# Minibinder variants against a collagen XXVII laminin G-like domain

The target was the laminin G-like domain of the rat collagen alpha-1(XXVII) chain.

Target sequence: PSGFIFTQRAKLQAPTTNVLPTTLGRELALVLSLCSHRVNHAFLFAIRSRKHRLQLGLQFLPGRTLVHLGPRQSVAFDLDVHDGRWHHLALELRGRTVTLVTACGQHRVPVPLPSRRDSMLDPQGSFLLGKMNPRAVQFEGALCQFSIHPVAQVAHNYCAHLRERC

Starting binder sequence: MSKELKKAKEKYDTIADDRLEYQTSSDNSPAMKAKIKRLEKELIKIQKKHFPDDEPPFFFDDDN

The two are predicted to dock like this:
Amino acid sequence: PSGFIFTQRAKLQAPTTNVLPTTLGRELALVLSLCSHRVNHAFLFAIRSRKHRLQLGLQFLPGRTLVHLGPRQSVAFDLDVHDGRWHHLALELRGRTVTLVTACGQHRVPVPLPSRRDSMLDPQGSFLLGKMNPRAVQFEGALCQFSIHPVAQVAHNYCAHLRERC
Amino acid sequence: MSKELKKAKEKYDTIADDRLEYQTSSDNSPAMKAKIKRLEKELIKIQKKHFPDDEPPFFFDDDN
């Protein structure tokens, strides 16, 4: 089953409901295939509430990758996408654990959260691709696969969901 | 009690949003870096005072 696929376009912003189901359950999978062309600290994407609060976001820092689950919660992974190589990966959000999955499911790094908030994504919010807000630093690179799946299990066999060609 | 905690959460969230917005801007000046550090210290202070059982906020030091 396919999720949402975004073509590579700078400054893409849309209402959350046009990009994602109106309600995501307690779990999801994010499947990515990308290559960074510039070392920076940009968000690959951000989902913000109608009050502009960050609800879900993925930020690529030099030497680290942060998954933001709200203003007070983030999870860091020792993943450096700014090395000039292609990265194929999935992120699983299930219960109170965020898991980075690489090597087509063979390598998994779970990171627990102290608690998972009950808040659902705001249907009146917005989805931004390539930056967290209109004035933020832009993610610069090739984005071959970007999909969000309401079933977390997709993360475990994510290579089946990767596009064959860019 | 609950009202006091609610105010602390809102203050925290506002500062956290501001900090992140500044961090992701193209402004890399020393003045901006100082502003970001000041906000980080305020977030830590609020967390320690009102949310001591929560994980401390993590701020990646961008020294690259």

All structures and binding effects described here were predicted by computer, and none was measured.

## The first helix and the tail

Step 1 put glutamine in place of binder Asp13 and tryptophan in place of Glu55. Predicted binding was far weaker. Asp13, on the first helix, had formed a salt bridge with target Arg72 and rested against Arg53 and Pro71, while Glu55, in the binder's tail, had touched target Pro114. The variant could not be placed reliably, so the loss of charge was only a possible cause.

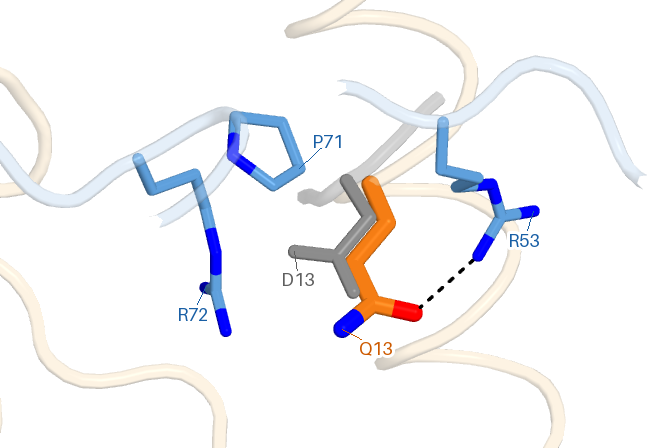
Glutamine in place of binder Asp13, with the old side chain gray, the new one orange and target Arg53, Pro71 and Arg72 blue. These views use one predicted model apiece and draw its polar contacts as dashes; the description keeps to bonds found in a majority of the models.

Step 2, again from the starting sequence, tried glutamine in place of binder Glu21 and phenylalanine in place of Gln23. It gave a poorer predicted binder with an uncertain pose. Glu21 had only grazed target Asn133, but Gln23 had made a hydrogen bond to target Gln59, which a phenyl ring could not reproduce.

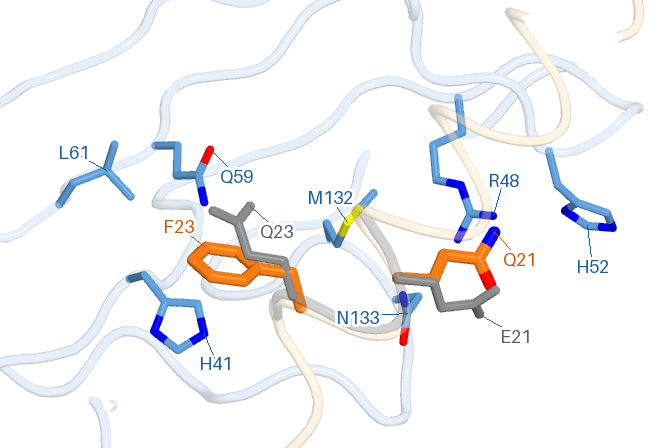
Phenylalanine in place of binder Gln23 and glutamine in place of Glu21, near target His41, Gln59 and Asn133.

In step 3, serine in place of binder Lys9 and asparagine in place of Asp13 were predicted to diminish binding greatly. No dependable complex emerged. Removing Lys9 from beside the similarly charged target Arg117 might have eased repulsion, so suspicion fell on asparagine, which kept aspartate's shape without its charge.

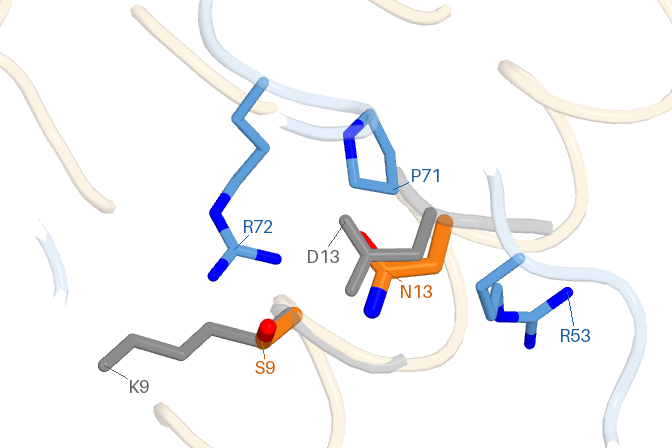
Asparagine in place of binder Asp13 and serine in place of Lys9, overlaid on the parent pose beside target Arg53, Pro71 and Arg72.

Step 4 paired glutamine in place of binder Asp13 with methionine in place of Glu55. The modelled interface deteriorated sharply, leaving no trustworthy pose. Methionine fared like tryptophan at the position facing target Pro114, consistent with the shared loss of Asp13 mattering, although both variants also lacked Glu55.

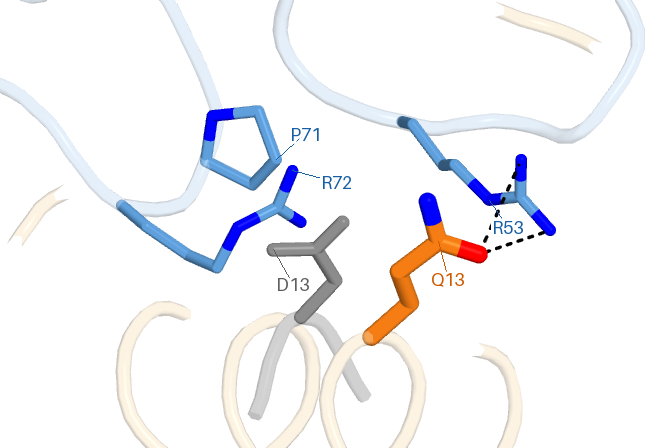
Glutamine in place of binder Asp13, beside target Arg53, Pro71 and Arg72.

Step 5 introduced isoleucine in place of binder Thr14 and alanine in place of Asp17, and was expected to reduce affinity substantially. Both original residues had engaged target Arg53, threonine by a hydrogen bond and aspartate by a salt bridge. The new geometry was unresolved, but nonpolar side chains could supply neither interaction.

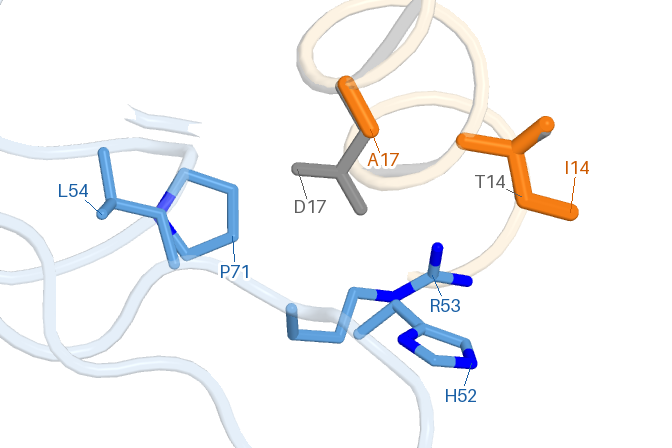
Alanine in place of binder Asp17 and isoleucine in place of Thr14, superimposed on the parent pose near target His52, Arg53 and Leu54.

With tyrosine in place of binder Ser25 and leucine in place of Phe60, step 6 weakened predicted binding. Ser25 had made glancing contact with target His41 and Val137, whereas Phe60 had lain against target Leu61 and Arg64. Added bulk or lost aromatic packing could have been responsible, and the model was too uncertain to distinguish them.

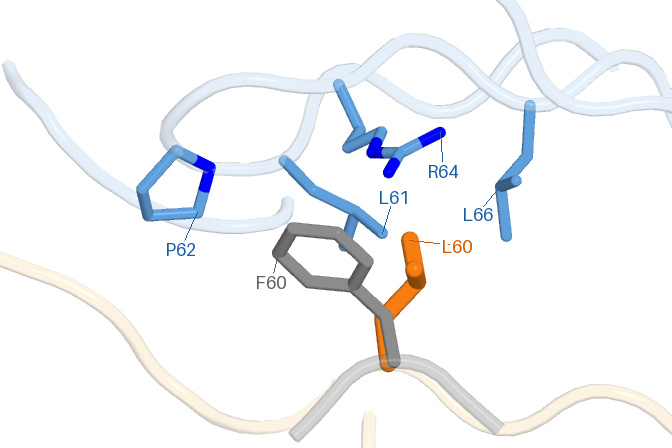
Leucine in place of binder Phe60, laid onto the parent pose by target Leu61, Pro62, Arg64 and Leu66.

Step 7 placed arginine in place of both Gln23 and Phe58 of the binder. Predicted binding was essentially unchanged, and the start remained the parent sequence. Position 23 exchanged its hydrogen bond to target Gln59 for hydrogen bonding and packing with His41. Position 58, formerly brushing target Ala76, brought a positive charge near target Arg64, and binder Glu55 left target Pro114. Gains and losses may have cancelled.

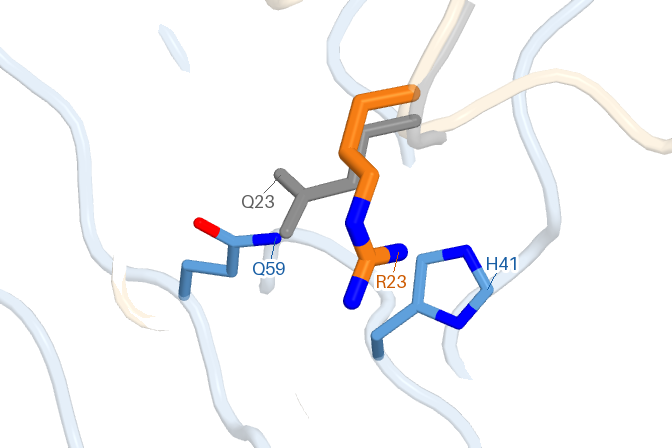
Arginine in place of binder Gln23, with target His41 and Gln59.

## Around target Arg53 and Phe43

Step 8 used aspartate in place of binder Thr14 and glycine in place of Ser26. Predicted binding was far stronger, and this variant became the parent sequence. The hydrogen bond from position 14 to target Arg53 became a salt bridge, while position 26 still only skimmed target Val137. Charge pairing seemed the likelier explanation, though glycine could have helped by freeing the loop.

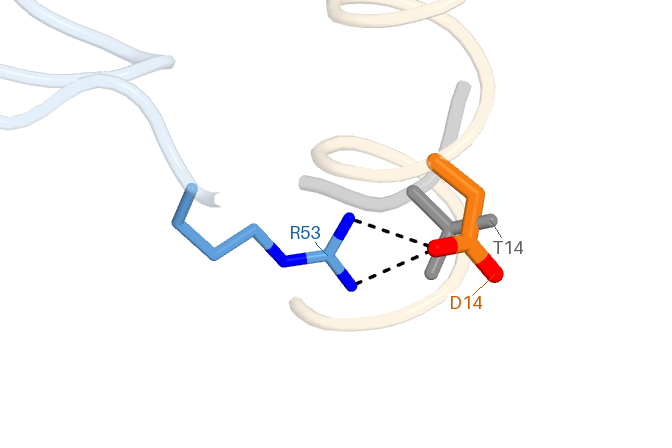
Aspartate in place of binder Thr14, next to target Arg53.

Proline in place of binder Asp17 and phenylalanine in place of Leu20 made step 9 a much poorer predicted binder. Asp17 had paired with target Arg53, and Leu20 had nestled against target Phe43 and His68. Proline may have disrupted the helix, or the larger ring may have crowded that patch, but no credible pose was available to check.

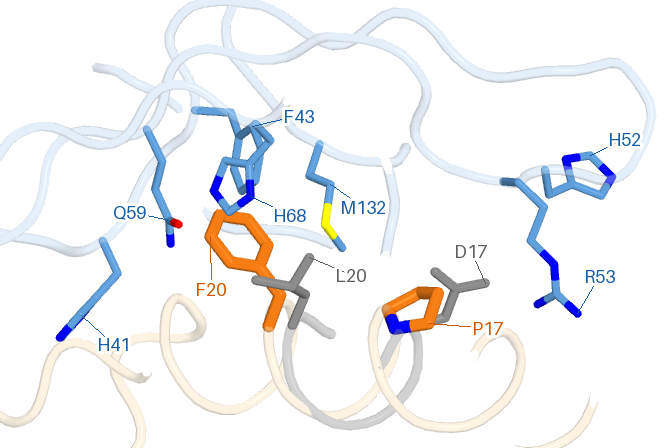
Phenylalanine in place of binder Leu20 and proline in place of Asp17, overlaid on the parent pose near target Phe43, Arg53 and His68.

## The tail beside target Pro114 and Arg64

Step 10 brought proline in place of binder Glu55 and tyrosine in place of Phe60. The modelled interface improved, and both replacements joined the parent sequence. Pro55 kept the contact with target Pro114. Tyr60 lay against target Arg64 and Ala76, as Phe60 had in the preceding parent sequence, but no longer met Leu66. These contacts did not explain the gain; a stiffer tail was one possibility.

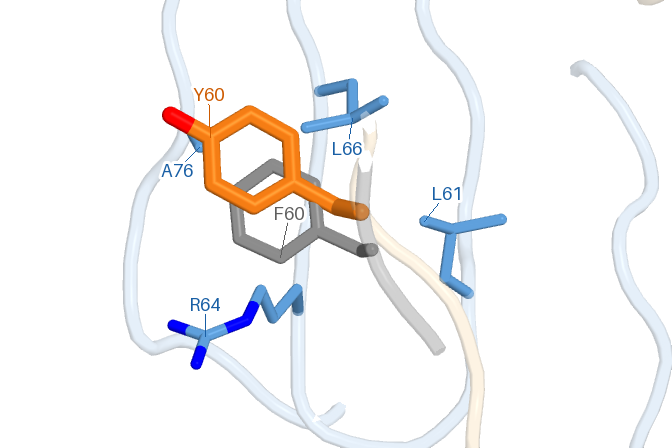
Tyrosine in place of binder Phe60, among target Leu61, Arg64, Leu66 and Ala76.

## The helix face from target Arg72 to Phe43

Step 11 tested glutamate in place of binder Asp13 and lysine in place of Pro55. Expected affinity stayed about level, so the parent sequence was retained. Glu13 still touched target Arg53, Pro71 and Arg72, but its salt bridge moved from Arg72 to Arg53. Binder Glu10 lost its pairing with Arg53, binder Asp54 gained one with Arg72, and Lys55 still reached target Pro114. Keeping an acid at position 13 apparently let the charges change partners at little cost.

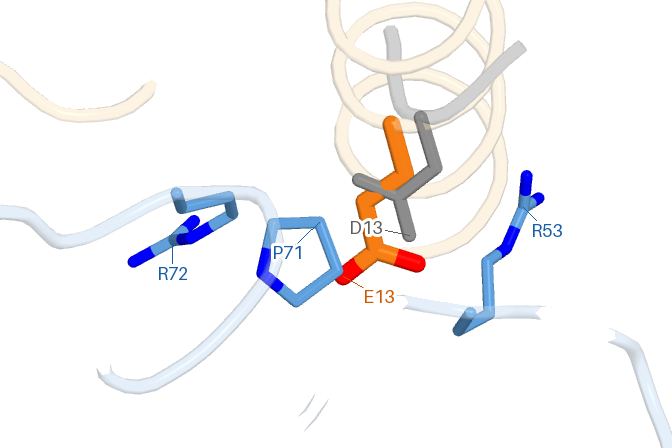
Glutamate in place of binder Asp13, facing target Arg53, Pro71 and Arg72.

In step 12, tryptophan in place of binder Tyr12 and valine in place of Leu20 were predicted to diminish binding severely. Trp12 stayed against target Arg72. Val20 kept target Phe43 but traded His68 for Met132. The shorter, branched valine may have suited both patch and helix less well, although tryptophan's bulk could also have contributed.

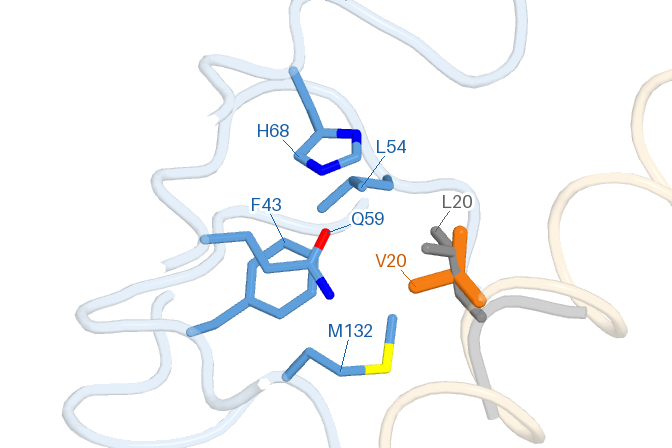
Valine in place of binder Leu20, near target Phe43, His68 and Met132.

Step 13 combined leucine in place of binder Asp13 with arginine in place of Gln23, and the modelled interface deteriorated greatly. Leu13 preserved packing with target Arg53, Pro71 and Arg72 but formed no salt bridge. Arg23 lost the hydrogen bond to target Gln59 and scarcely reached His41, and binder Pro55 came off target Pro114. Since Arg23 had been tolerated in the different setting of step 7, the missing acid was the stronger suspect.

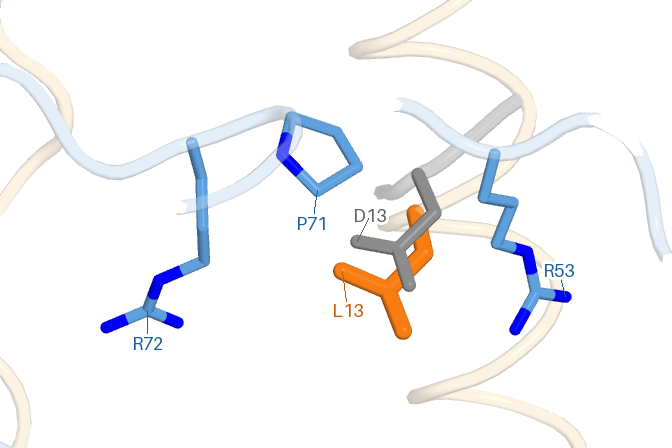
Leucine in place of binder Asp13, against target Arg53, Pro71 and Arg72.

Histidine in place of binder Glu10 and tyrosine in place of Asp14, in step 14, were expected to reduce affinity. Both acids had formed salt bridges with target Arg53. His10 found no lasting partner and Tyr14 merely grazed that arginine, losses that a new salt bridge between binder Asp17 and target Arg48 apparently did not offset.

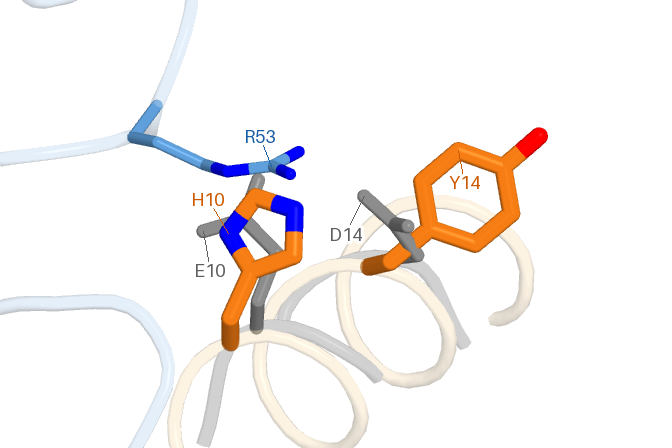
Tyrosine in place of binder Asp14 and histidine in place of Glu10, beside target Arg53.

Step 15 put tyrosine in place of binder Asp13 and aspartate in place of Glu21. Predicted binding was much weaker. Tyr13 touched target Arg53 and Pro71 but lost Arg72, while position 21 swapped its salt bridge from target Arg135 to Arg48 and hydrogen-bonded to Asn133. The binder shifted, taking its Leu20 off target Phe43 and His68, which suggested that the damage spread beyond the replaced residues.

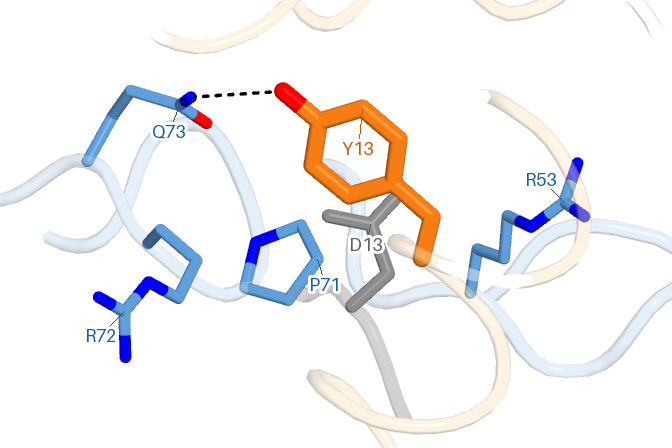
Tyrosine in place of binder Asp13, with target Arg53, Pro71, Arg72 and Gln73.

Step 16 joined tyrosine in place of binder Asp13 with valine in place of Leu20, giving a far poorer predicted binder. It altered both the acid paired with target Arg72 and the leucine resting on target Phe43 and His68. No reliable arrangement was found, and neither replacement could be blamed alone.

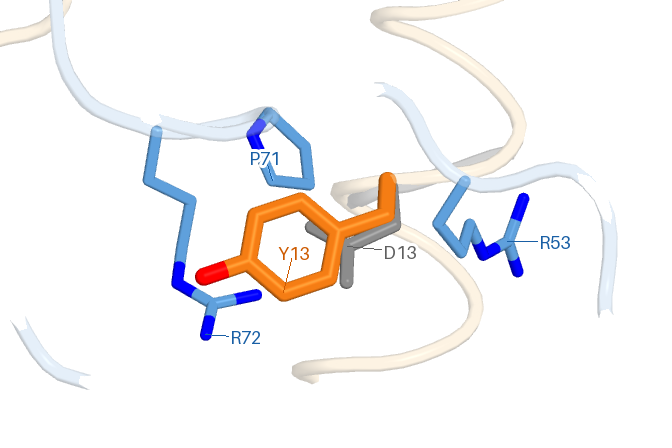
Tyrosine in place of binder Asp13, superimposed on the parent pose by target Arg53, Pro71 and Arg72.

## The whole interface

The best variant was that of step 10, a far better predicted binder than the start, with a confidently modelled interface. It carried Asp14, Gly26, Pro55 and Tyr60.

Final binder sequence: MSKELKKAKEKYDDIADDRLEYQTSGDNSPAMKAKIKRLEKELIKIQKKHFPDDPPPFFYDDDN

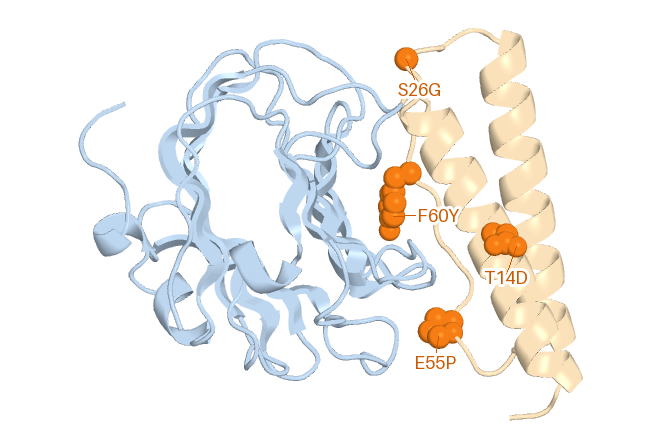
The final complex, with the target pale blue, the binder pale orange and the side chains that differ from the start as orange spheres.

Because replacements came in pairs, preferences at single positions remained inferences. Above all, the predictions favored an acidic helix face, with binder Glu10 and Asp14 toward target Arg53 and Asp13 toward target Arg72. Glutamate was tolerated at position 13, but every variant with an uncharged residue there had far weaker predicted binding, even when packing survived. Keeping binder Asp17 also appeared preferable, although its salt bridge was not among the final model's contacts.

Further along the binder, the models favored Leu20 against target Phe43 and His68, and a hydrogen-bonding side chain at position 23 near target His41 and Gln59. In the tail, the preferred combination was Pro55 beside target Pro114, where lysine was also tolerated, and aromatic Tyr60 against target Arg64 and Ala76. The predictions argued against neutralizing the acids that faced Arg53 and Arg72, putting proline within the helix, or exchanging Leu20 for valine or phenylalanine.